# Side-chain requirements of a nanobody directed at a ribosome hibernation-promoting factor

A surface that mixes exposed hydrophobic side chains with acidic and basic ones poses a chemical problem: a binder must cover the nonpolar patches without leaving the polar groups beside them unpaired. The site considered here, on a ribosome hibernation-promoting factor (HPF/YfiA family) from an unclassified Minwuia, has this character. All structures and effects below come from a predictive model rather than measurement, and real binding may differ.

Target sequence, possibly a single domain: MKITIEGKQIDLGDALRQRAEERIVDAVGKYFGDGIDGSITFSRNGQMIQADCAVHIGHDIFLKSQGSDSDAHGAFDLAAERIEKQLRRYKRRLKDHHARQKQDGLANLMAQDYTLASDDNETETDDLETGGADAHPVIIAETTATVPSCTVSDAVMRLDLANQSALMFRNLGNDRLNVVYRRSDGHIGWIDPAKA

Starting nanobody: QVQLVESGGGVVQAGGSLRLSCAASGSLSNVLYMAWYRQAPGNVRRLVAAILVEDGSTNYEDSVRGRFTISRDNAENTVSLQMNSLKPEDTAIYYCNVYKLNYREPIIYSSWGQGTQVTVSS

Predicted structure:
């Protein structure tokens, strides 16, 4: 497991670097054996130091946490405790998912896909006599769409292969409905309705 | 930040082969996949081939399936596209791309190379 440790305008000592690496490797090893990679970034936020931890484990699972303290060691300790809590919860959820998958068999989730009329300063071409512009959108098409069960990486790839603007999927990493979408700046937005 | 340097483009006869290479450097943690895109004149940039970091699985645009092969060298952080049986319709600027998760924000960052021209003459 590769751990990257950086300080943004903060000079990190060797002791902190070693302690942080060992703690994250131990935490991941306790629940999952070995991870893929991880990162720890220290930055200043006013008079406080913020530690941002991110851990990548198999099946495109990314866990992240933050900690703040006046001291870098303290900021890291808070972030590490939070990452360990997430590792425990995810391990429990993975066990539950395997049991449900065996029981349910896999069926694709289906959804209704509505196309709404564009509502600018023009009336519709078919002369809807409603007394002028209507504030409520008109549905002009209705189809069904498949909501795949896949990883975030797979969802982004599907979005690009289909040349779509957005894709709803069930995220295998957290078993929640997620959306990935194309931003105007060329990046991909990722909506995950998890609690904050 | 990720920096991408492409190489291997050029002019080739129809039926010929080229190998594109992309060296990735910088912060490579949390990379989701690496890919090649192409843009023909007057068209939008479209995915050609992708390789997922998680399990090394690959996927291809239908028009290149069986002719192109994407591969990745984890030790060198290099992604390559072997292009065989080239056709004039493969003429385009080819771009290397990396998608990377930003754990501070719910944004998947896209990093692009400068592009390399591939021209297939009949």
């Amino acid at each position: 497991m590769k751990i990257t440790i950086e300080g943004k305008q903060i000079d990190l000592g060797d002791a902190l670097r070693q302690r942080a690496e060992e703690r994250i490797v131990d935490a991941v090893g306790k629940y999952f054996g070995d991870g893929i990679d991880g990162s720890i970034t220290f930055s200043r936020n006013g008079q406080m130091i913020q530690a941002d931890c991110a851990v990548h484990i198999g099946h495109d699972i990314f866990l992240k946490s933050q900690g703040s303290d006046s001291d870098a060691h303290g900021a890291f300790d808070l972030a590490a405790e939070r990452i360990e809590k997430q590792l425990r919860r995810y391990k429990r959820r993975l066990k539950d998912h395997h049991a449900r998958q065996k029981q349910d068999g896999l069926a694709n989730l289906m959804a209704q896909d509505y196309t709404l009329a564009s509502d600018d300063n023009e009336t519709e071409t078919d002369d809807l006599e409603t007394g002028g512009a209507d504030a409520h959108p008109v549905i002009i098409a209705e189809t069904t769409a498949t909501v795949p069960s896949c990883t975030v990486s797979d969802a982004v790839m599907r979005l690009d292969l289909a040349n779509q603007s957005a894709l709803m999927f069930r995220n295998l990493g957290n078993d929640r409905l997620n959306v990935v979408y194309r931003r105007s700046d060329g990046h991909i937005g990722w909506i995950d309705p998890a609690k904050a | 930040q990720v920096q991408l340097v492409e190489s291997g483009g050029g002019v080739v006869q129809a039926g010929g082969s080229l190998r594109l290479s992309c060296a990735a450097s910088g912060s490579l943690s949390n990379v989701l996949y690496m890919a090649w895109y192409r843009q023909a004149p007057g068209n939008v940039r479209r995915l050609v081939a992708a390789i997922l970091v998680e399990d090394g699985s690959t996927n291809y645009e239908d028009s290149v399936r069986g002719r192109f092969t994407i591969s990745r060298d984890n030790a060198e952080n290099t992604v390559s596209l072997q292009m065989n049986s080239l056709k004039p319709e493969d003429t385009a600027i080819y771009y290397c791309n990396v998608y990377k998760l930003n754990y501070r924000e719910p944004i998947i960052y896209s990093s692009w190379g400068q592009g390399t021209q591939v021209t297939v003459s009949s």

Numbering is sequential along each chain and follows no antibody scheme. Initially, the nanobody's CDR1, CDR2 and framework meet the target helix bearing M157 and D160, while CDR3 runs along the target strand from H187 to W190. Each step modifies the current lead, the best design so far, and is compared with it.

## 1. Position 101

The substitution of L to K at position 101, in CDR3, is predicted to be neutral and is not retained. Lysine lies against the target's F62 and W190 as leucine does, probably because its hydrocarbon stem offers similar nonpolar contact.

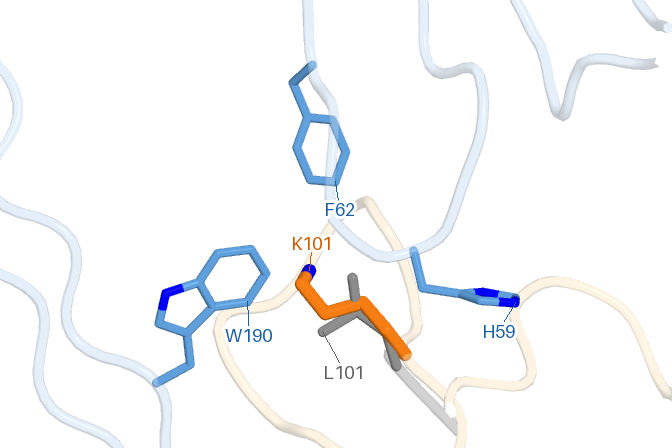
L to K at position 101 near target H59, F62 and W190, with the old side chain gray, the new one orange and target residues blue. The close-ups each come from a single predicted structure, whose polar contacts are dashed; the text counts only contacts that most of the models share.

## 2. Position 99

With Y to F at position 99, in CDR3, the nanobody is less likely to bind, by the model. Tyrosine contacts target V156 and I188 and hydrogen-bonds to D160. The variant cannot be placed with confidence, but the missing hydroxyl suggests that this carboxylate needs a polar partner. Tyrosine stays.

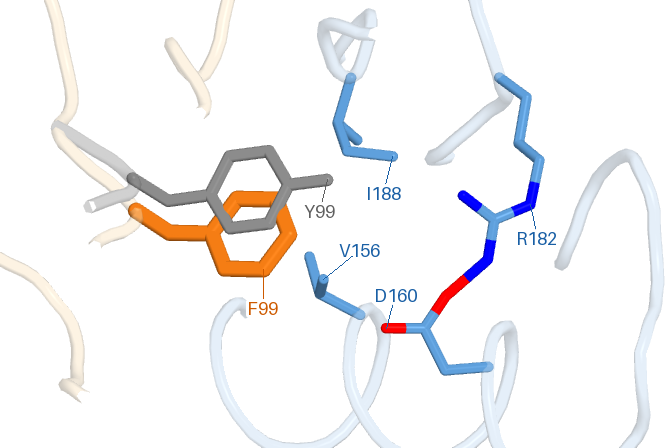
Y to F at position 99, with target V156, D160, R182 and I188.

## 3. Position 52

Changing L to I at position 52, in CDR2, leaves the modelled interaction about as strong. Leucine rests on target S153, and isoleucine also reaches D154 and M157. The broader contact brings no evident advantage, so leucine remains.

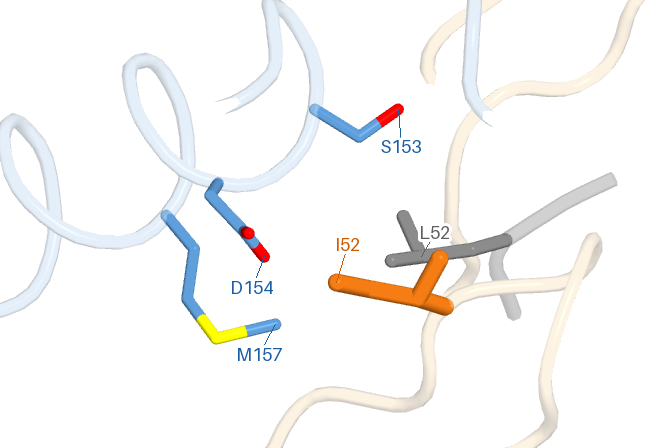
L to I at position 52, with target S153, D154 and M157.

## 4. Position 52

L to F at position 52 is predicted to be neutral and is set aside. The ring also spans target S153, D154 and M157, but the binder's Y33 loses its hydrogen bond to D160, and its A50 and N59 lose helix contacts. Gains and losses may cancel.

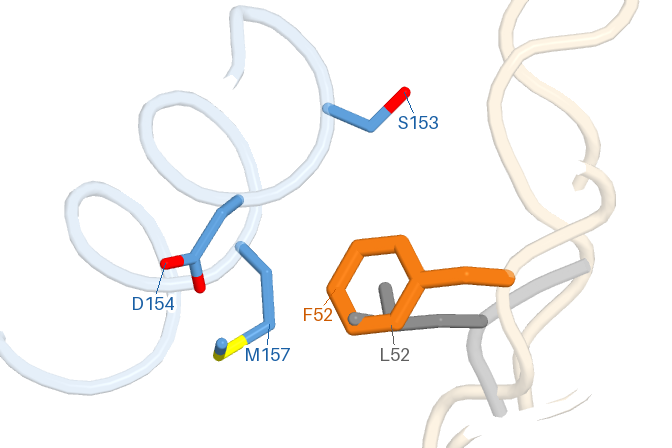
L to F at position 52, with target S153, D154 and M157.

## 5. Position 108

The modelled interaction weakens with I to W at position 108, in CDR3. Isoleucine sits against target I188, and their backbones are hydrogen-bonded. No reliable pose emerges with tryptophan, whose bulk plausibly obstructs this close pairing. Isoleucine is kept.

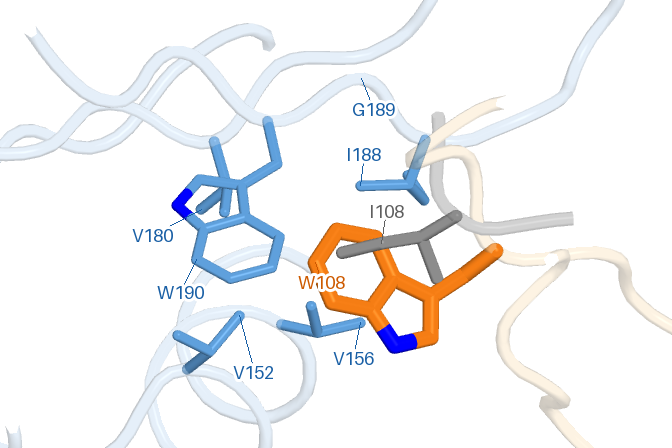
I to W at position 108, with target V152, V156, V180, I188, G189 and W190.

## 6. Position 54

By the model, E to T at position 54, in CDR2, makes binding neither more nor less likely. Glutamate hydrogen-bonds to the backbone of target H59 and D60, but lies near the negative charge of D60. Threonine only grazes them, so relief from repulsion may offset the lost bonds. The current lead is unchanged.

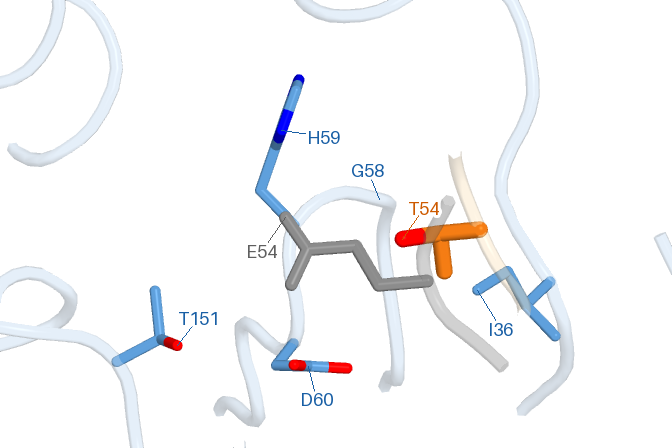
E to T at position 54, with target I36, G58, H59, D60 and T151.

## 7. Position 31

V to H at position 31, in CDR1, is predicted to be deleterious and is discarded. Valine makes no consistent target contact, and the variant's placement is uncertain. The contacts offer no explanation, although an effect on loop shape is possible.

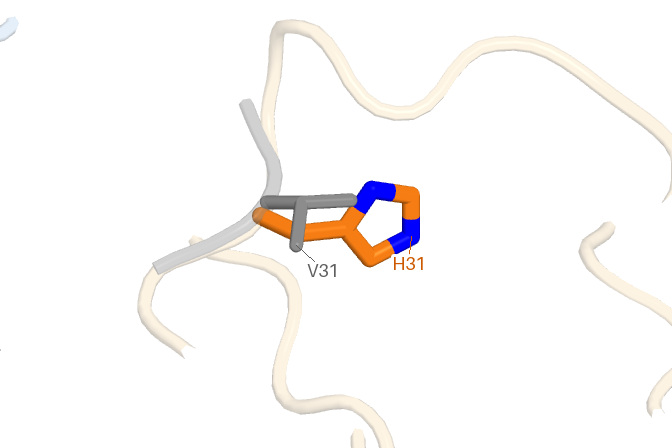
V to H at position 31, overlaid on the earlier pose, with no target residue near enough to draw.

## 8. Position 99

With Y to R at position 99, the modelled interaction gets stronger, and this variant becomes the current lead. Arginine keeps the contact with target I188 and replaces the hydrogen bond to D160 with a salt bridge. The charge pairing apparently outweighs the proximity of the target's positive R182. Together with step 2, this suggests that the position needs a donor for D160, preferably a charged one.

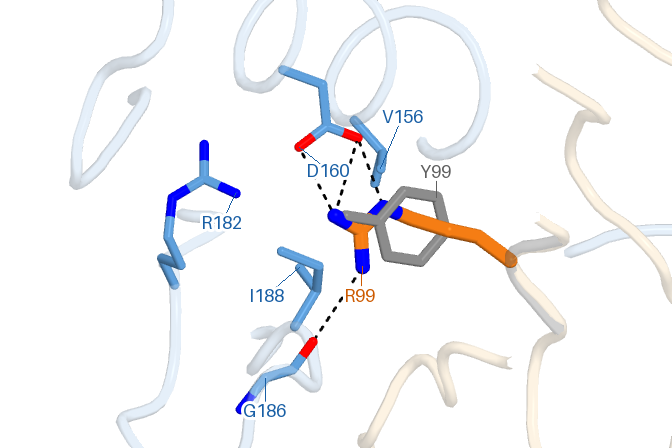
Y to R at position 99, with target V156, D160, R182, G186 and I188.

## 9. Position 103

Y to P at position 103, in CDR3, has essentially no predicted effect and is not adopted. Tyrosine leans on target H56, whereas proline merely brushes S39, A54 and K64. In this pose the aromatic contact seems dispensable.

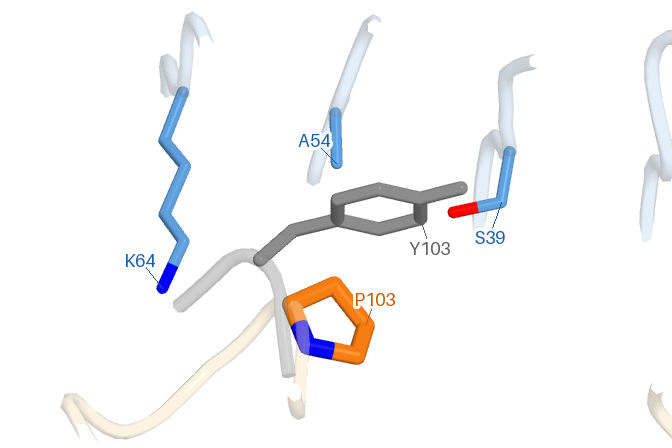
Y to P at position 103, with target S39, A54 and K64.

## 10. Positions 101 and 110

Together, L to I at position 101 and S to A at position 110 are predicted to be beneficial, and both enter the current lead. In CDR3, isoleucine keeps target W190 but leaves F62, while alanine preserves the backbone hydrogen bond to H187. The binder's E54 gains a hydrogen bond to target T151, and its I108 reaches V156. The loop may be better seated, but neither substitution can be credited separately.

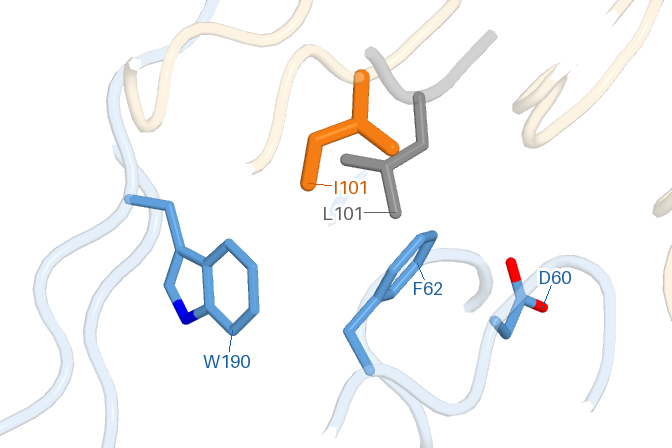
L to I at position 101, with target D60, F62 and W190.

## 11. Position 106

P to R at position 106, in CDR3, makes the nanobody more likely to bind, by the model, and is carried forward. In the current lead, proline scarcely meets target G189 and W190. Arginine lies against W190, pairs with it backbone to backbone, forms a salt bridge with D192 and hydrogen-bonds to the backbone of target G33. Its length and charge seem well suited here, although the pose also shifts.

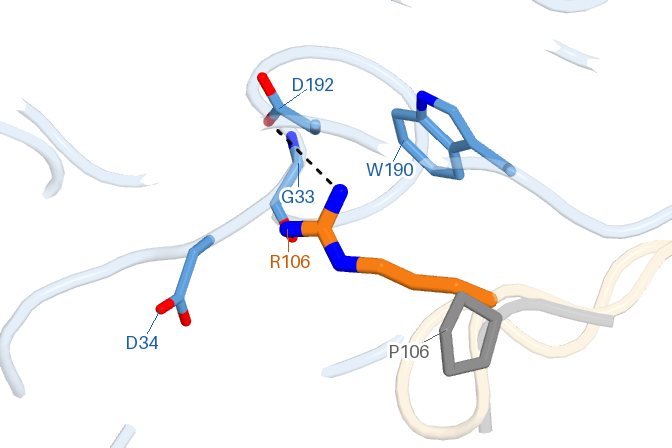
P to R at position 106, with target G33, D34, W190 and D192.

## 12. Position 106

R to V at position 106 weakens the modelled interaction, so arginine stays. Valine still touches target W190 but loses the salt bridge and hydrogen bonds. The pose moves, and the binder's A110 no longer bonds to target H187. Nonpolar contact alone appears unable to replace arginine's polar network.

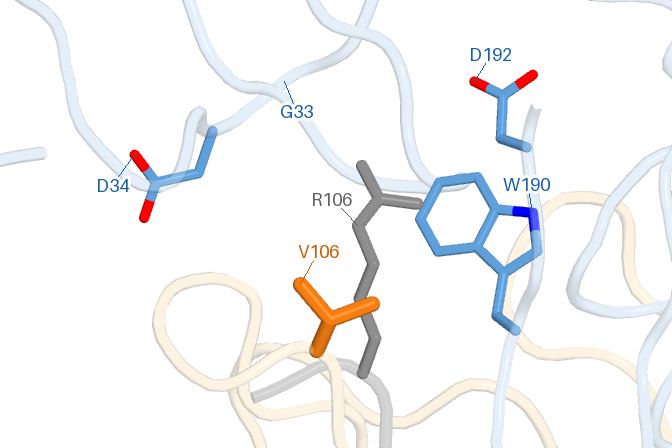
R to V at position 106, with target G33, D34, W190 and D192.

## 13. Position 107

The model predicts I to E at position 107, in CDR3, to be deleterious. Isoleucine rests against target R183, but glutamate forms no salt bridge with it and only skims H187. As the pose shifts, the binder's Y37 loses its hydrogen bond to target D160, and its R106 loses backbone pairing with W190. Nonpolar packing seems preferable, and isoleucine is retained.

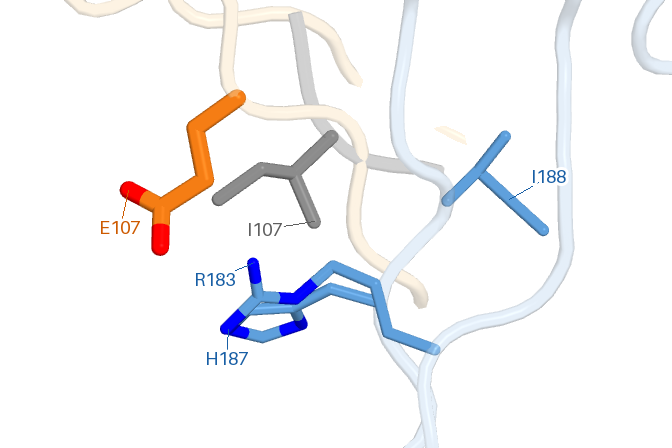
I to E at position 107, with target R183, H187 and I188.

## 14. Position 104

Reversing a CDR3 charge, R to E at position 104, is predicted to be neutral. Arginine hardly reaches target V25 and glutamate has no stable contact, consistent with a side chain exposed to solvent. The current lead stands.

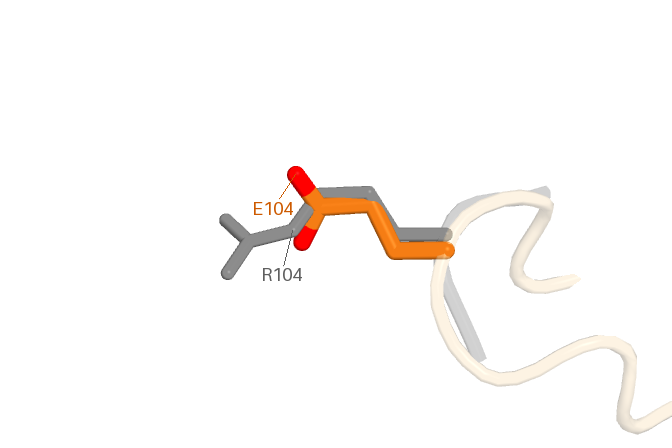
R to E at position 104, with no target residue near enough to draw.

## 15. Position 109

With Y to I at position 109, in CDR3, the modelled interaction gets much weaker, and the substitution is dropped. Both side chains contact target H187, but packing is lost between binder Y33 and target D160, binder N59 and target L161, and binder R99 and target V156. The flat ring may help orient the nanobody, though the contacts do not fully explain so large an effect.

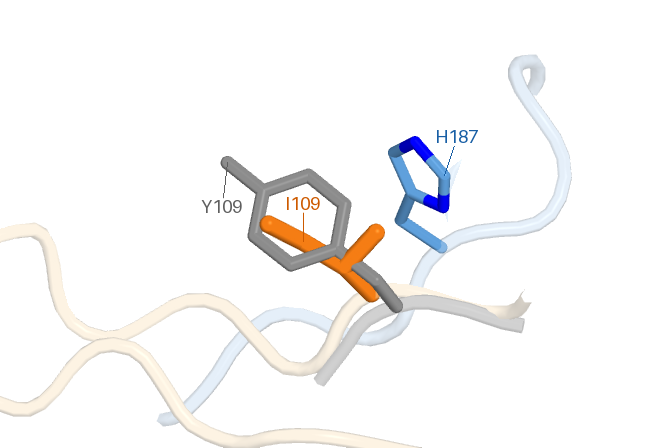
Y to I at position 109, with target H187.

## 16. Position 32

L to D at position 32, in CDR1, leaves the nanobody about as likely to bind, by the model. Leucine covers target S153 and V156, while aspartate only grazes S153. The binder's Y33 loses its hold on D160, but its E54 gains a hydrogen bond to S153 and its I101 reaches V152, perhaps in compensation. Leucine is kept.

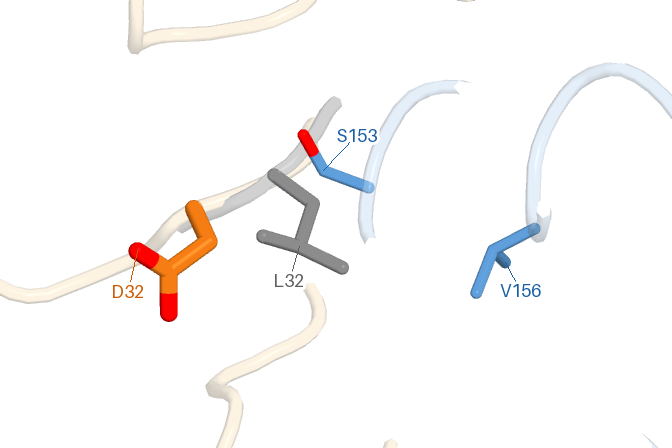
L to D at position 32, with target S153 and V156.

## 17. Positions 30 and 103

Combining N to R at position 30 with Y to D at position 103 is predicted to be deleterious, and neither is kept. In CDR1, asparagine barely meets target D26, whereas arginine settles against F62 and K64. Tyrosine 103, which by now contacts target G29, K30 and W190, gives way to an aspartate with only marginal contacts. The pose shifts, and either substitution, or both, could be responsible.

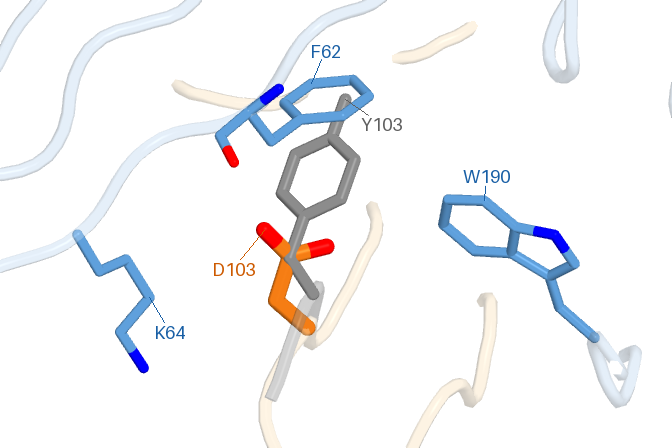
Y to D at position 103, with target F62, K64 and W190.

## The resulting design and the requirements of the site

The best design is the lead from step 11, carrying R99, I101, R106 and A110. Its interface is modelled with confidence, and it is predicted to be far more likely to bind than the starting nanobody.

Its sequence: QVQLVESGGGVVQAGGSLRLSCAASGSLSNVLYMAWYRQAPGNVRRLVAAILVEDGSTNYEDSVRGRFTISRDNAENTVSLQMNSLKPEDTAIYYCNVRKINYRERIIYASWGQGTQVTVSS

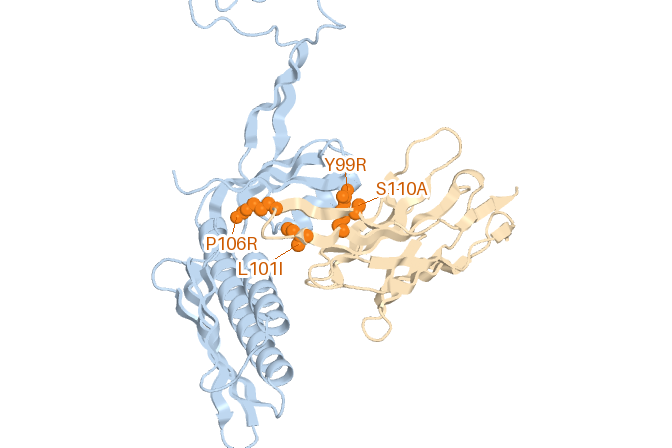
The final complex, with the target pale blue, the binder pale orange and side chains that differ from the start as orange spheres.

The predictions favor arginine at binder positions 99 and 106, pairing with target D160 and D192, with the binder's Y33 and Y37 also hydrogen-bonding to D160. Between these arginines and just beyond them, CDR3 follows the target strand, anchored by backbone bonds from positions 106, 108 and 110. Isoleucine is preferred at 107 and 108, against target R183 and I188, and tyrosine at 109, against H187. Isoleucine at 101 and alanine at 110 are supported only as a pair, while positions 32, 52, 54 and 104 tolerate the alternatives tried.

The predictions argue against a purely nonpolar side chain at 99 or 106, an acid at 107, a bulky ring at 108, histidine at 31, the combination of R30 with D103 and, most strongly, isoleucine in place of the tyrosine at 109.